# Fitting a minibinder to a Gigasporaceae protein

This site posed a mixed chemical problem: a largely helical surface where nonpolar side chains sat among aspartates, lysines and a glutamate. Covering the greasy groups risked burying charges that needed water or a partner.

The target was 26715_t:CDS:1 from Gigasporaceae, possibly a single domain of it: MDTNIAKLFQTVAASSDYNDAFMMYKKIKDEGNNDFKRQIKFKMGLHLLAGVGCYKNIAEGCKFIIEAGRLGLSDAIRWTKDHGNKDDYSAGEASKIFFR

The starting binder had 78 residues: VDDEPVEFLRRAMSARRSVRRSPRPDRRRQAREAIRIFIREFRRFSGESPEVLRILRILADFLLEAIEREVEEEEEDD

Structure prediction before any mutation:
Amino acid sequence: MDTNIAKLFQTVAASSDYNDAFMMYKKIKDEGNNDFKRQIKFKMGLHLLAGVGCYKNIAEGCKFIIEAGRLGLSDAIRWTKDHGNKDDYSAGEASKIFFR
Amino acid sequence: VDDEPVEFLRRAMSARRSVRRSPRPDRRRQAREAIRIFIREFRRFSGESPEVLRILRILADFLLEAIEREVEEEEEDD
């Protein structure tokens, strides 16, 4: 990803200030092209599942990851296949994905 | 100069982080002014797409608001 819009996403995603990053994602989740939007929604989903930078919210986290998958993000589709249709979510699994 | 949108955002985020780590009044004023100046000077990015400029403005406004919230909370806790 070598366009300026992709570089803006990467700059936010590199932040170690997780609450700021999450709040920035919320502000821009409906902006940009589909690649930008799906990556933002996946990140928001991981934050919510792990409770990193926000209050943990598994239902909302799954919603964002499913939306990212509907926009074609491979990691989100894979996660949904493995976890999204089950009642047993794991904050530990979300943290492993978030911090990997 | 570093007029690229990515460098602009990186500087704004660094200014925001400097306030959180060391919330002295002079540093807060410097960070607010730096971000306000960047917002006023967005026209120098006239070759960028409207999408990039809109996203950049939204993020700069958030960072400014975040600094303002921390100033208000500190003053209330006196």
């Amino acid at each position: 990803m070598d366009t300026n819009i992709a570089k803006l996403f990467q700059t936010v995603a590199a932040s170690s200030d997780y609450n700021d990053a999450f709040m920035m994602y919320k502000k821009i989740k409906d902006e940009g092209n589909n690649d930008f939007k799906r990556q933002i929604k996946f990140k928001m989903g991981l934050h919510l599942l792990a409770g990193v930078g926000c209050y943990k919210n598994i239902a909302e986290g799954c919603k964002f990851i499913i939306e990212a998958g509907r926009l074609g993000l491979s990691d989100a589709i894979r996660w949904t296949k493995d976890h999204g249709n089950k009642d047993d979510y794991s904050a530990g699994e979300a943290s492993k994905i978030f911090f990997r | 100069v570093d007029d690229e949108p990515v460098e602009f955002l990186r500087r704004a985020m660094s200014a925001r982080r400097s306030v959180r780590r060391s919330p002295r009044p002079d540093r807060r004023r410097q960070a607010r002014e730096a971000i306000r100046i960047f917002i006023r000077e967005f026209r120098r990015f006239s070759g960028e797409s409207p999408e990039v400029l809109r996203i950049l403005r939204i993020l700069a406004d958030f960072l400014l608001e975040a600094i303002e919230r921390e100033v208000e909370e500190e003053e209330e806790d006196d």

All structures and outcomes here are unverified computational predictions, not measurements. Each trial mutated the incumbent, the best design so far, which faced the target mainly with helices 1 and 3.

## 1. L9F, L59I and F62M

Binder L9, in helix 1, rested on target L8 and T11. In helix 3, L59 met target M24 and I28, while F62 covered target D20, M23 and M24. Taken together, these mutations appeared to strongly disfavor predicted binding. No reliable complex emerged. All three side chains remained nonpolar, suggesting that shape mattered, though none could be blamed individually.

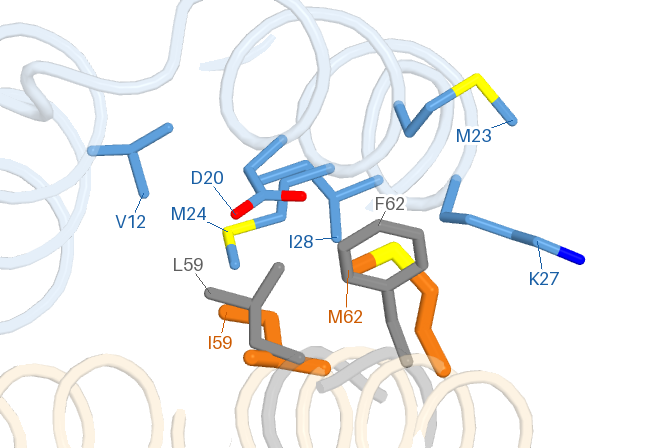
F62M and L59I near target M23, M24 and I28, with old side chains gray, new ones orange and target residues blue. These views use one predicted model apiece and draw its polar contacts as dashes; the text counts only contacts that most of the models share.

## 2. V6Q, R20H and I55Y

In helix 1, binder V6 touched target K7, and R20 formed salt bridges with target D17 and D20. In helix 3, I55 nestled against target I5, L8, E31 and F36. The variant was predicted to be less able to bind.

Q6 still met target K7. Y55 traded target L8 for I28 and hydrogen-bonded to the backbone of target E31 and G32. H20, shorter than arginine and usually uncharged, lost both salt bridges, a plausible but unisolated cause.

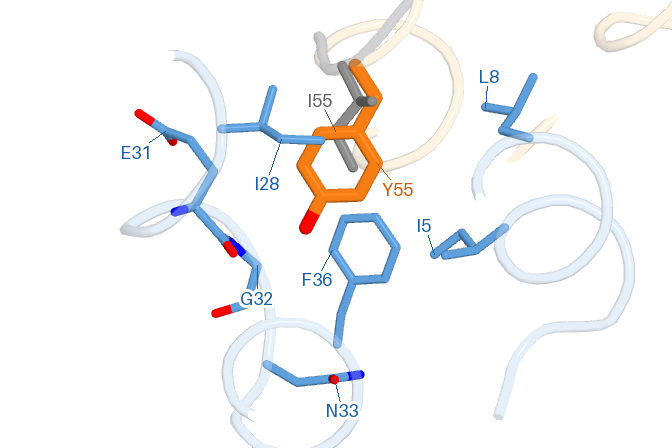
I55Y among target I5, L8, I28, E31, G32 and F36.

## 3. V6Q, L56Y and F62D

Binder V6 lay against target K7, L56 in helix 3 grazed target L8, and F62 covered target D20, M23 and M24. With these mutations, binding dropped sharply, per the model. No dependable pose remained. An aspartate at 62 would remove the ring and bring negative charge near target D20, though the other mutations may have contributed.

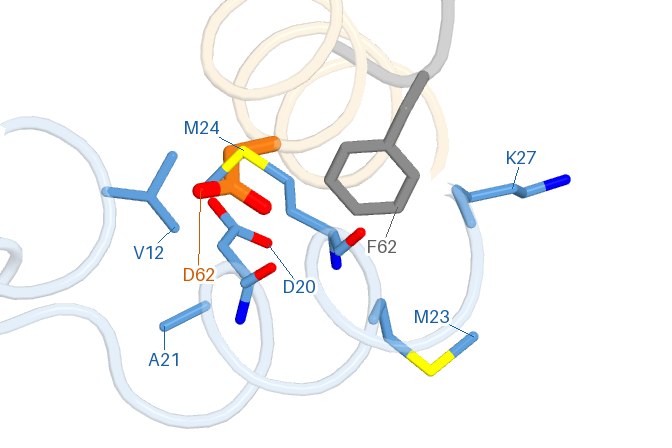
F62D near target D20, M23 and M24, with the variant laid onto the earlier pose.

## 4. V6A

This mutation shortened the binder valine beside target K7. The variant behaved computationally as the incumbent's equal and was not retained. Alanine still reached target K7, so valine's extra methyl groups seemed dispensable.

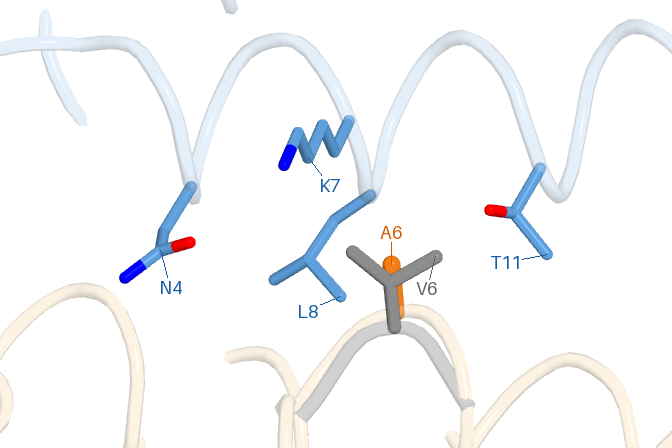
V6A near target N4, K7, L8 and T11.

## 5. R10K, R20K and V52L

Binder R10, in helix 1, brushed target T11, R20 paired with target D17 and D20, and V52, in helix 3, touched target N4 and I5. The mutations left predicted binding essentially as it was, and the incumbent stayed.

K10 settled against target T11, L52 additionally reached target L8, and K20 kept both salt bridges. Either positive side chain apparently served at 20, and the added packing brought no evident gain.

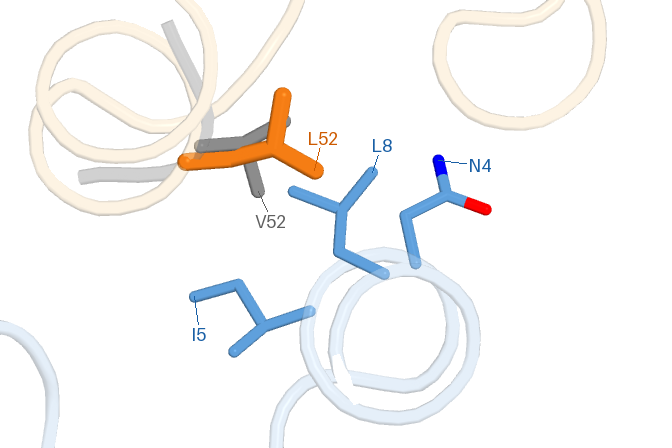
V52L beside target N4, I5 and L8.

## 6. R54S, L56I and L59N

In helix 3, binder R54 formed a salt bridge with target E31, L56 skimmed target L8, and L59 lay on target M24 and I28. As a group, the mutations appeared highly unfavorable to modelled binding. No convincing pose was found. Serine could not preserve the charge pair, and isoleucine and asparagine suit helices less well than leucine, so several causes were possible.

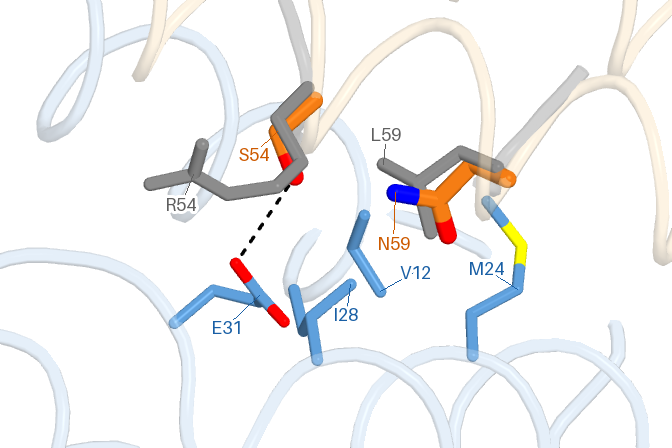
L59N and R54S near target M24, I28 and E31.

## 7. L9I, R16K and E51F

Binder L9 contacted target L8 and T11, R16 in helix 1 paired with target D20, and E51 in helix 3 touched target G32. The model suggested a binder far less able to hold the target.

F51 spread over target I5, E31, G32 and F36, and K16 kept its salt bridge. However, I9 lost target T11, binder I55 lost target L8, and binder R20 lost its bridge to target D20. New packing at one end may have disturbed the fit elsewhere.

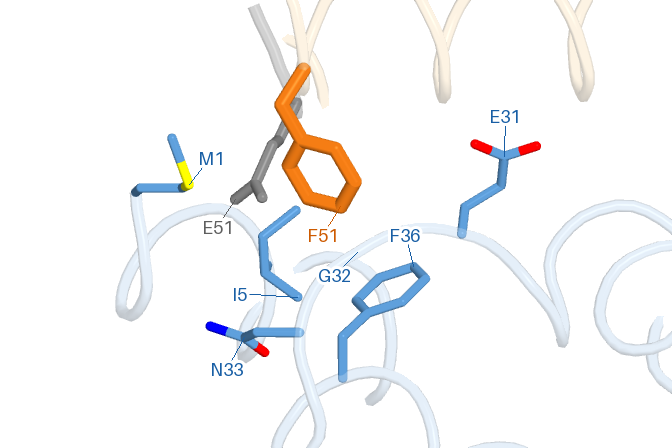
E51F near target I5, E31, G32 and F36.

## 8. D2A

Binder D2, in the N-terminal loop, had no lasting target contact. On its replacement, computed binding held steady, and the incumbent remained. Alanine made no lasting contact either, consistent with a position outside the interface.

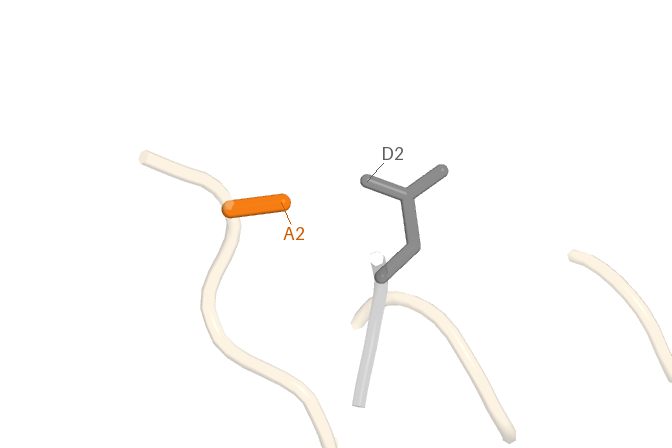
D2A, with the old binder laid onto the new pose and no target residue close enough to draw.

## 9. R10K

The binder arginine that brushed target T11 was now changed alone. The variant was modelled as equivalent to the incumbent and was set aside. Lysine preserved the charge and the glancing contact, probably changing little that mattered.

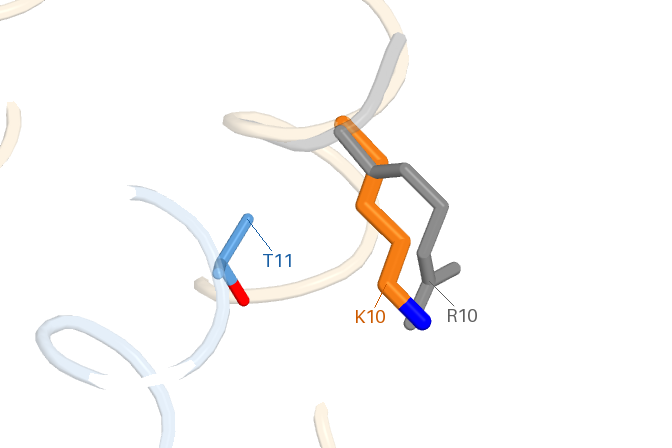
R10K beside target T11.

## 10. E65Q

Binder E65, in helix 3, only just reached target K27. Neutralizing it left expected binding about the same, so the incumbent stood. Q65 made no persistent contact, suggesting that this marginal pairing had contributed little.

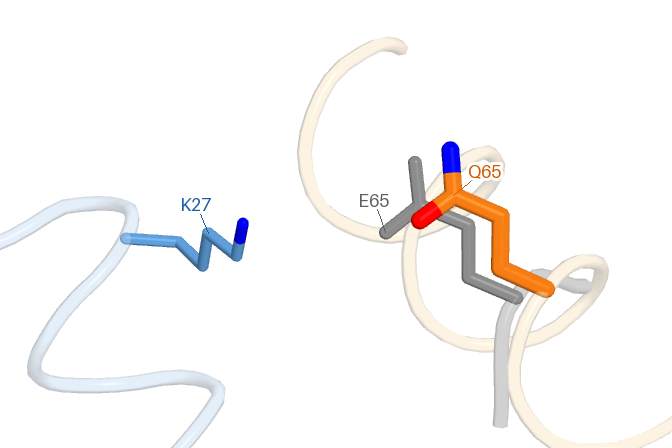
E65Q near target K27.

## 11. D2A, V6A and F62Y

Binder D2 lay clear of the target, V6 touched target K7, and F62 covered target D20, M23 and M24. Together, the mutations appeared to favor predicted binding, and all three entered the new incumbent.

A2 stayed clear and A6 still touched target K7. Y62 preserved the ring's packing and added a hydrogen bond to target D20. Binder E4 also gained a salt bridge with target K7, and binder L63 reached target M24. Since D2A and V6A had each been neutral alone, tyrosine was the likeliest contributor, its hydroxyl suiting an acid beside two methionines. It was never tested alone, however.

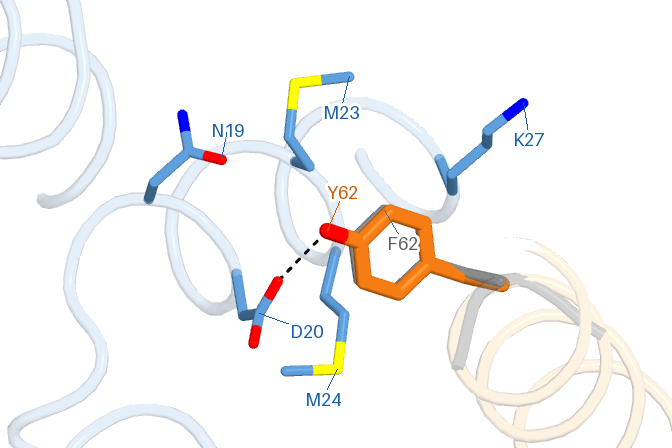
F62Y beside target D20, M23 and M24.

## 12. P5A

Binder P5, near the start of helix 1, rested on target N4. The alanine variant was predicted to bind less well. A5 merely grazed target L8, and the bridge from binder E4 to target K7 disappeared. Proline's rigid ring may have helped position the neighboring backbone.

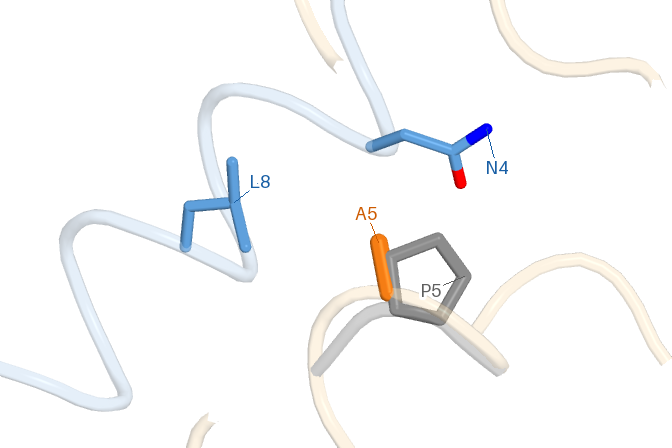
P5A near target N4 and L8.

## 13. L59Q

This mutation put a polar amide where binder L59 met target M24 and I28. Binding stayed level, per the model, and leucine was kept. Q59 retained target M24 but lost I28, while binder Y62 gained target K27. Glutamine's methylene groups perhaps supplied enough packing, so polarity here was not necessarily what had hurt trial 6.

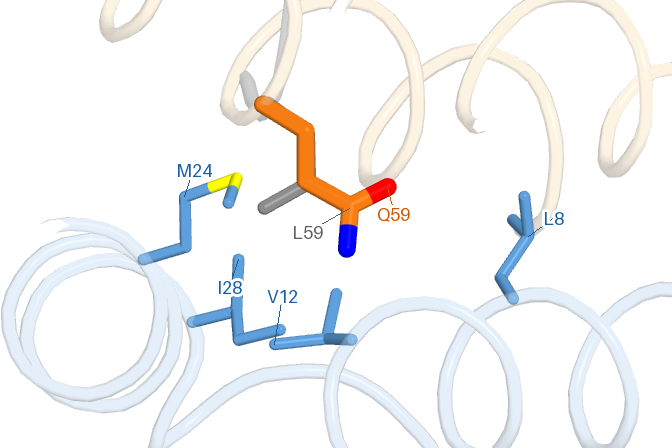
L59Q near target M24 and I28.

## 14. A6F, R16I and I55L

Binder A6 touched target K7, R16 paired with target D20, and I55 sat among target I5, L8, E31 and F36. The variant behaved in the model as a severely compromised binder.

F6 added target N4 and L8, and L55 added target I28. But I16 could not form a salt bridge, and binder R17 lost its bridge to target D17. Extra packing apparently could not replace these charge pairs, although no mutation was isolated.

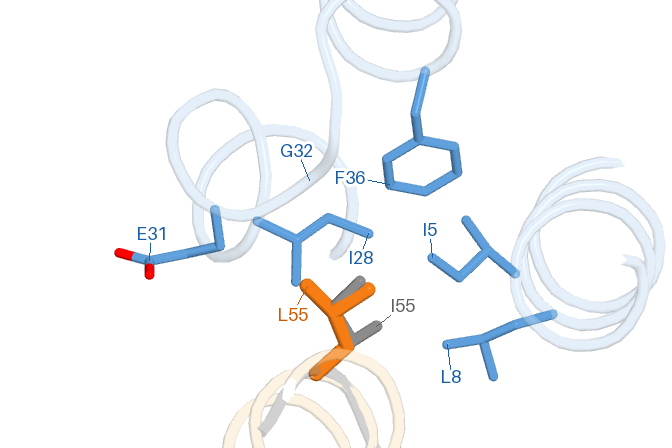
I55L among target I5, L8, I28, E31 and F36.

## 15. P5I

The binder proline against target N4 became a larger, branched residue. This weakened predicted binding. Binder I5 touched both target N4 and L8, yet binder E4 and A6 lost their contacts with target K7, which paired with binder D3 instead. As with alanine, the cost plausibly came from losing proline's backbone constraint.

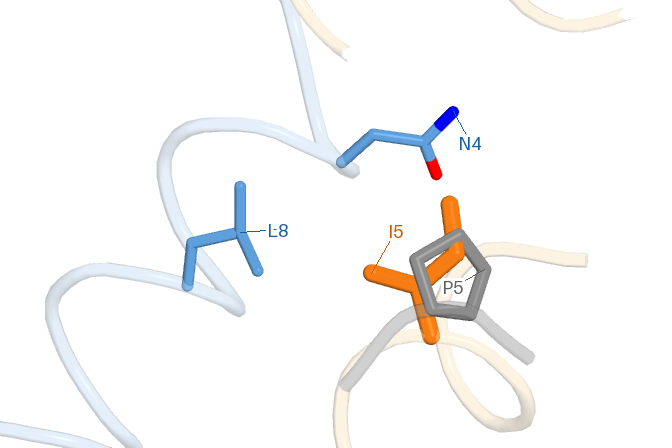
P5I beside target N4 and L8.

## 16. L56K

Binder L56 had only a faint contact with target L8. Taken alone, the lysine appeared to disfavor computed binding. K56 found no stable target partner, and binder E48 lost its hydrogen bond to target N4. Leucine may have supported the binder's own fold, which would also fit trials 3 and 6.

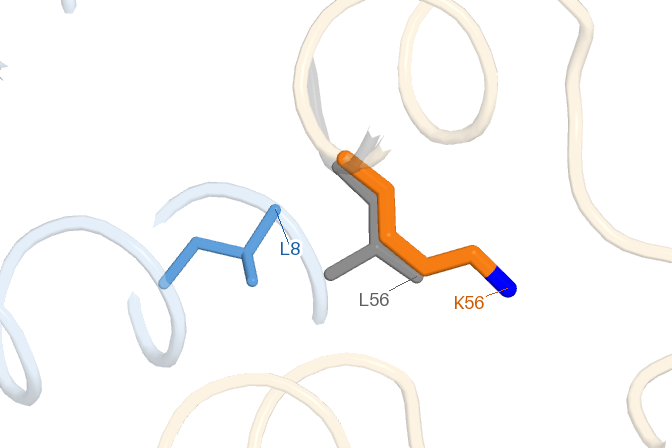
L56K near target L8.

## 17. S49P

Binder S49, in the loop before helix 3, made no sustained target contact. The proline variant was predicted to be better able to bind and became the incumbent.

The contacts did not explain this. P49 also stayed off the target, binder E51 lost a hydrogen bond to the backbone of target N33, and binder V52 lost target I5. Proline may have stiffened the loop in a useful shape.

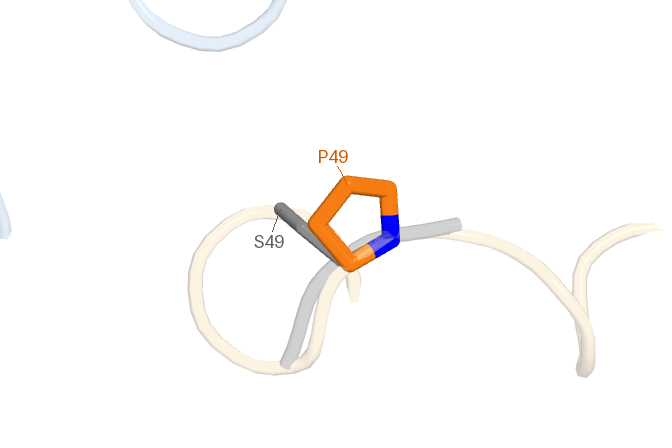
S49P, with no target residue close enough to draw.

## What the target wanted

The best design carried D2A, V6A, S49P and F62Y, and had a confidently modelled interface with better predicted binding than the start.

Its sequence was: VADEPAEFLRRAMSARRSVRRSPRPDRRRQAREAIRIFIREFRRFSGEPPEVLRILRILADYLLEAIEREVEEEEEDD

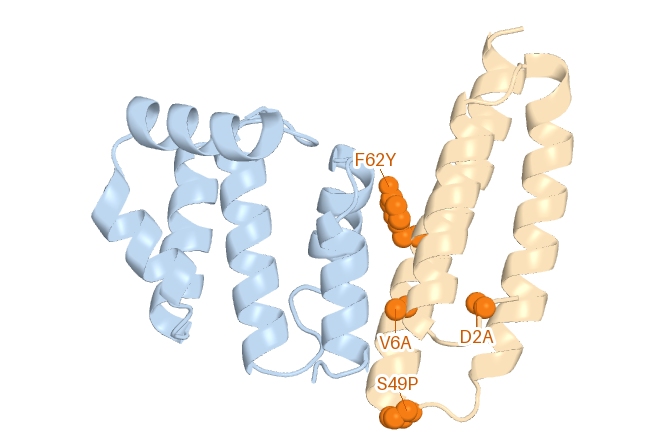
The final complex, with the target pale blue, the binder pale orange and mutated side chains as orange spheres.

The predictions favored a nonpolar center bordered by matched charges. Binder L9, M13, I55, I58, L59 and L63 covered the patch around target I5, L8, M24, I28 and F36, though position 59 tolerated glutamine. Position 62 favored an aromatic ring, apparently best with a hydroxyl for target D20.

Around that center, favored designs had positive side chains at binder 16, 17 and 20 for target D17 and D20, and at 54 for target E31. Binder E4 paired with target K7, and binder E48 hydrogen-bonded to target N4. Prolines at binder 5 and 49 and leucine at 56 were preferred, perhaps for structural support, while positions 2, 6, 10 and 65 tolerated modest changes.

The predictions argued against replacing P5 or L56 and, less conclusively because the mutations came in groups, against removing the ring at 62 or trading salt bridges for bulk. Additional contacts alone did not ensure better predicted binding.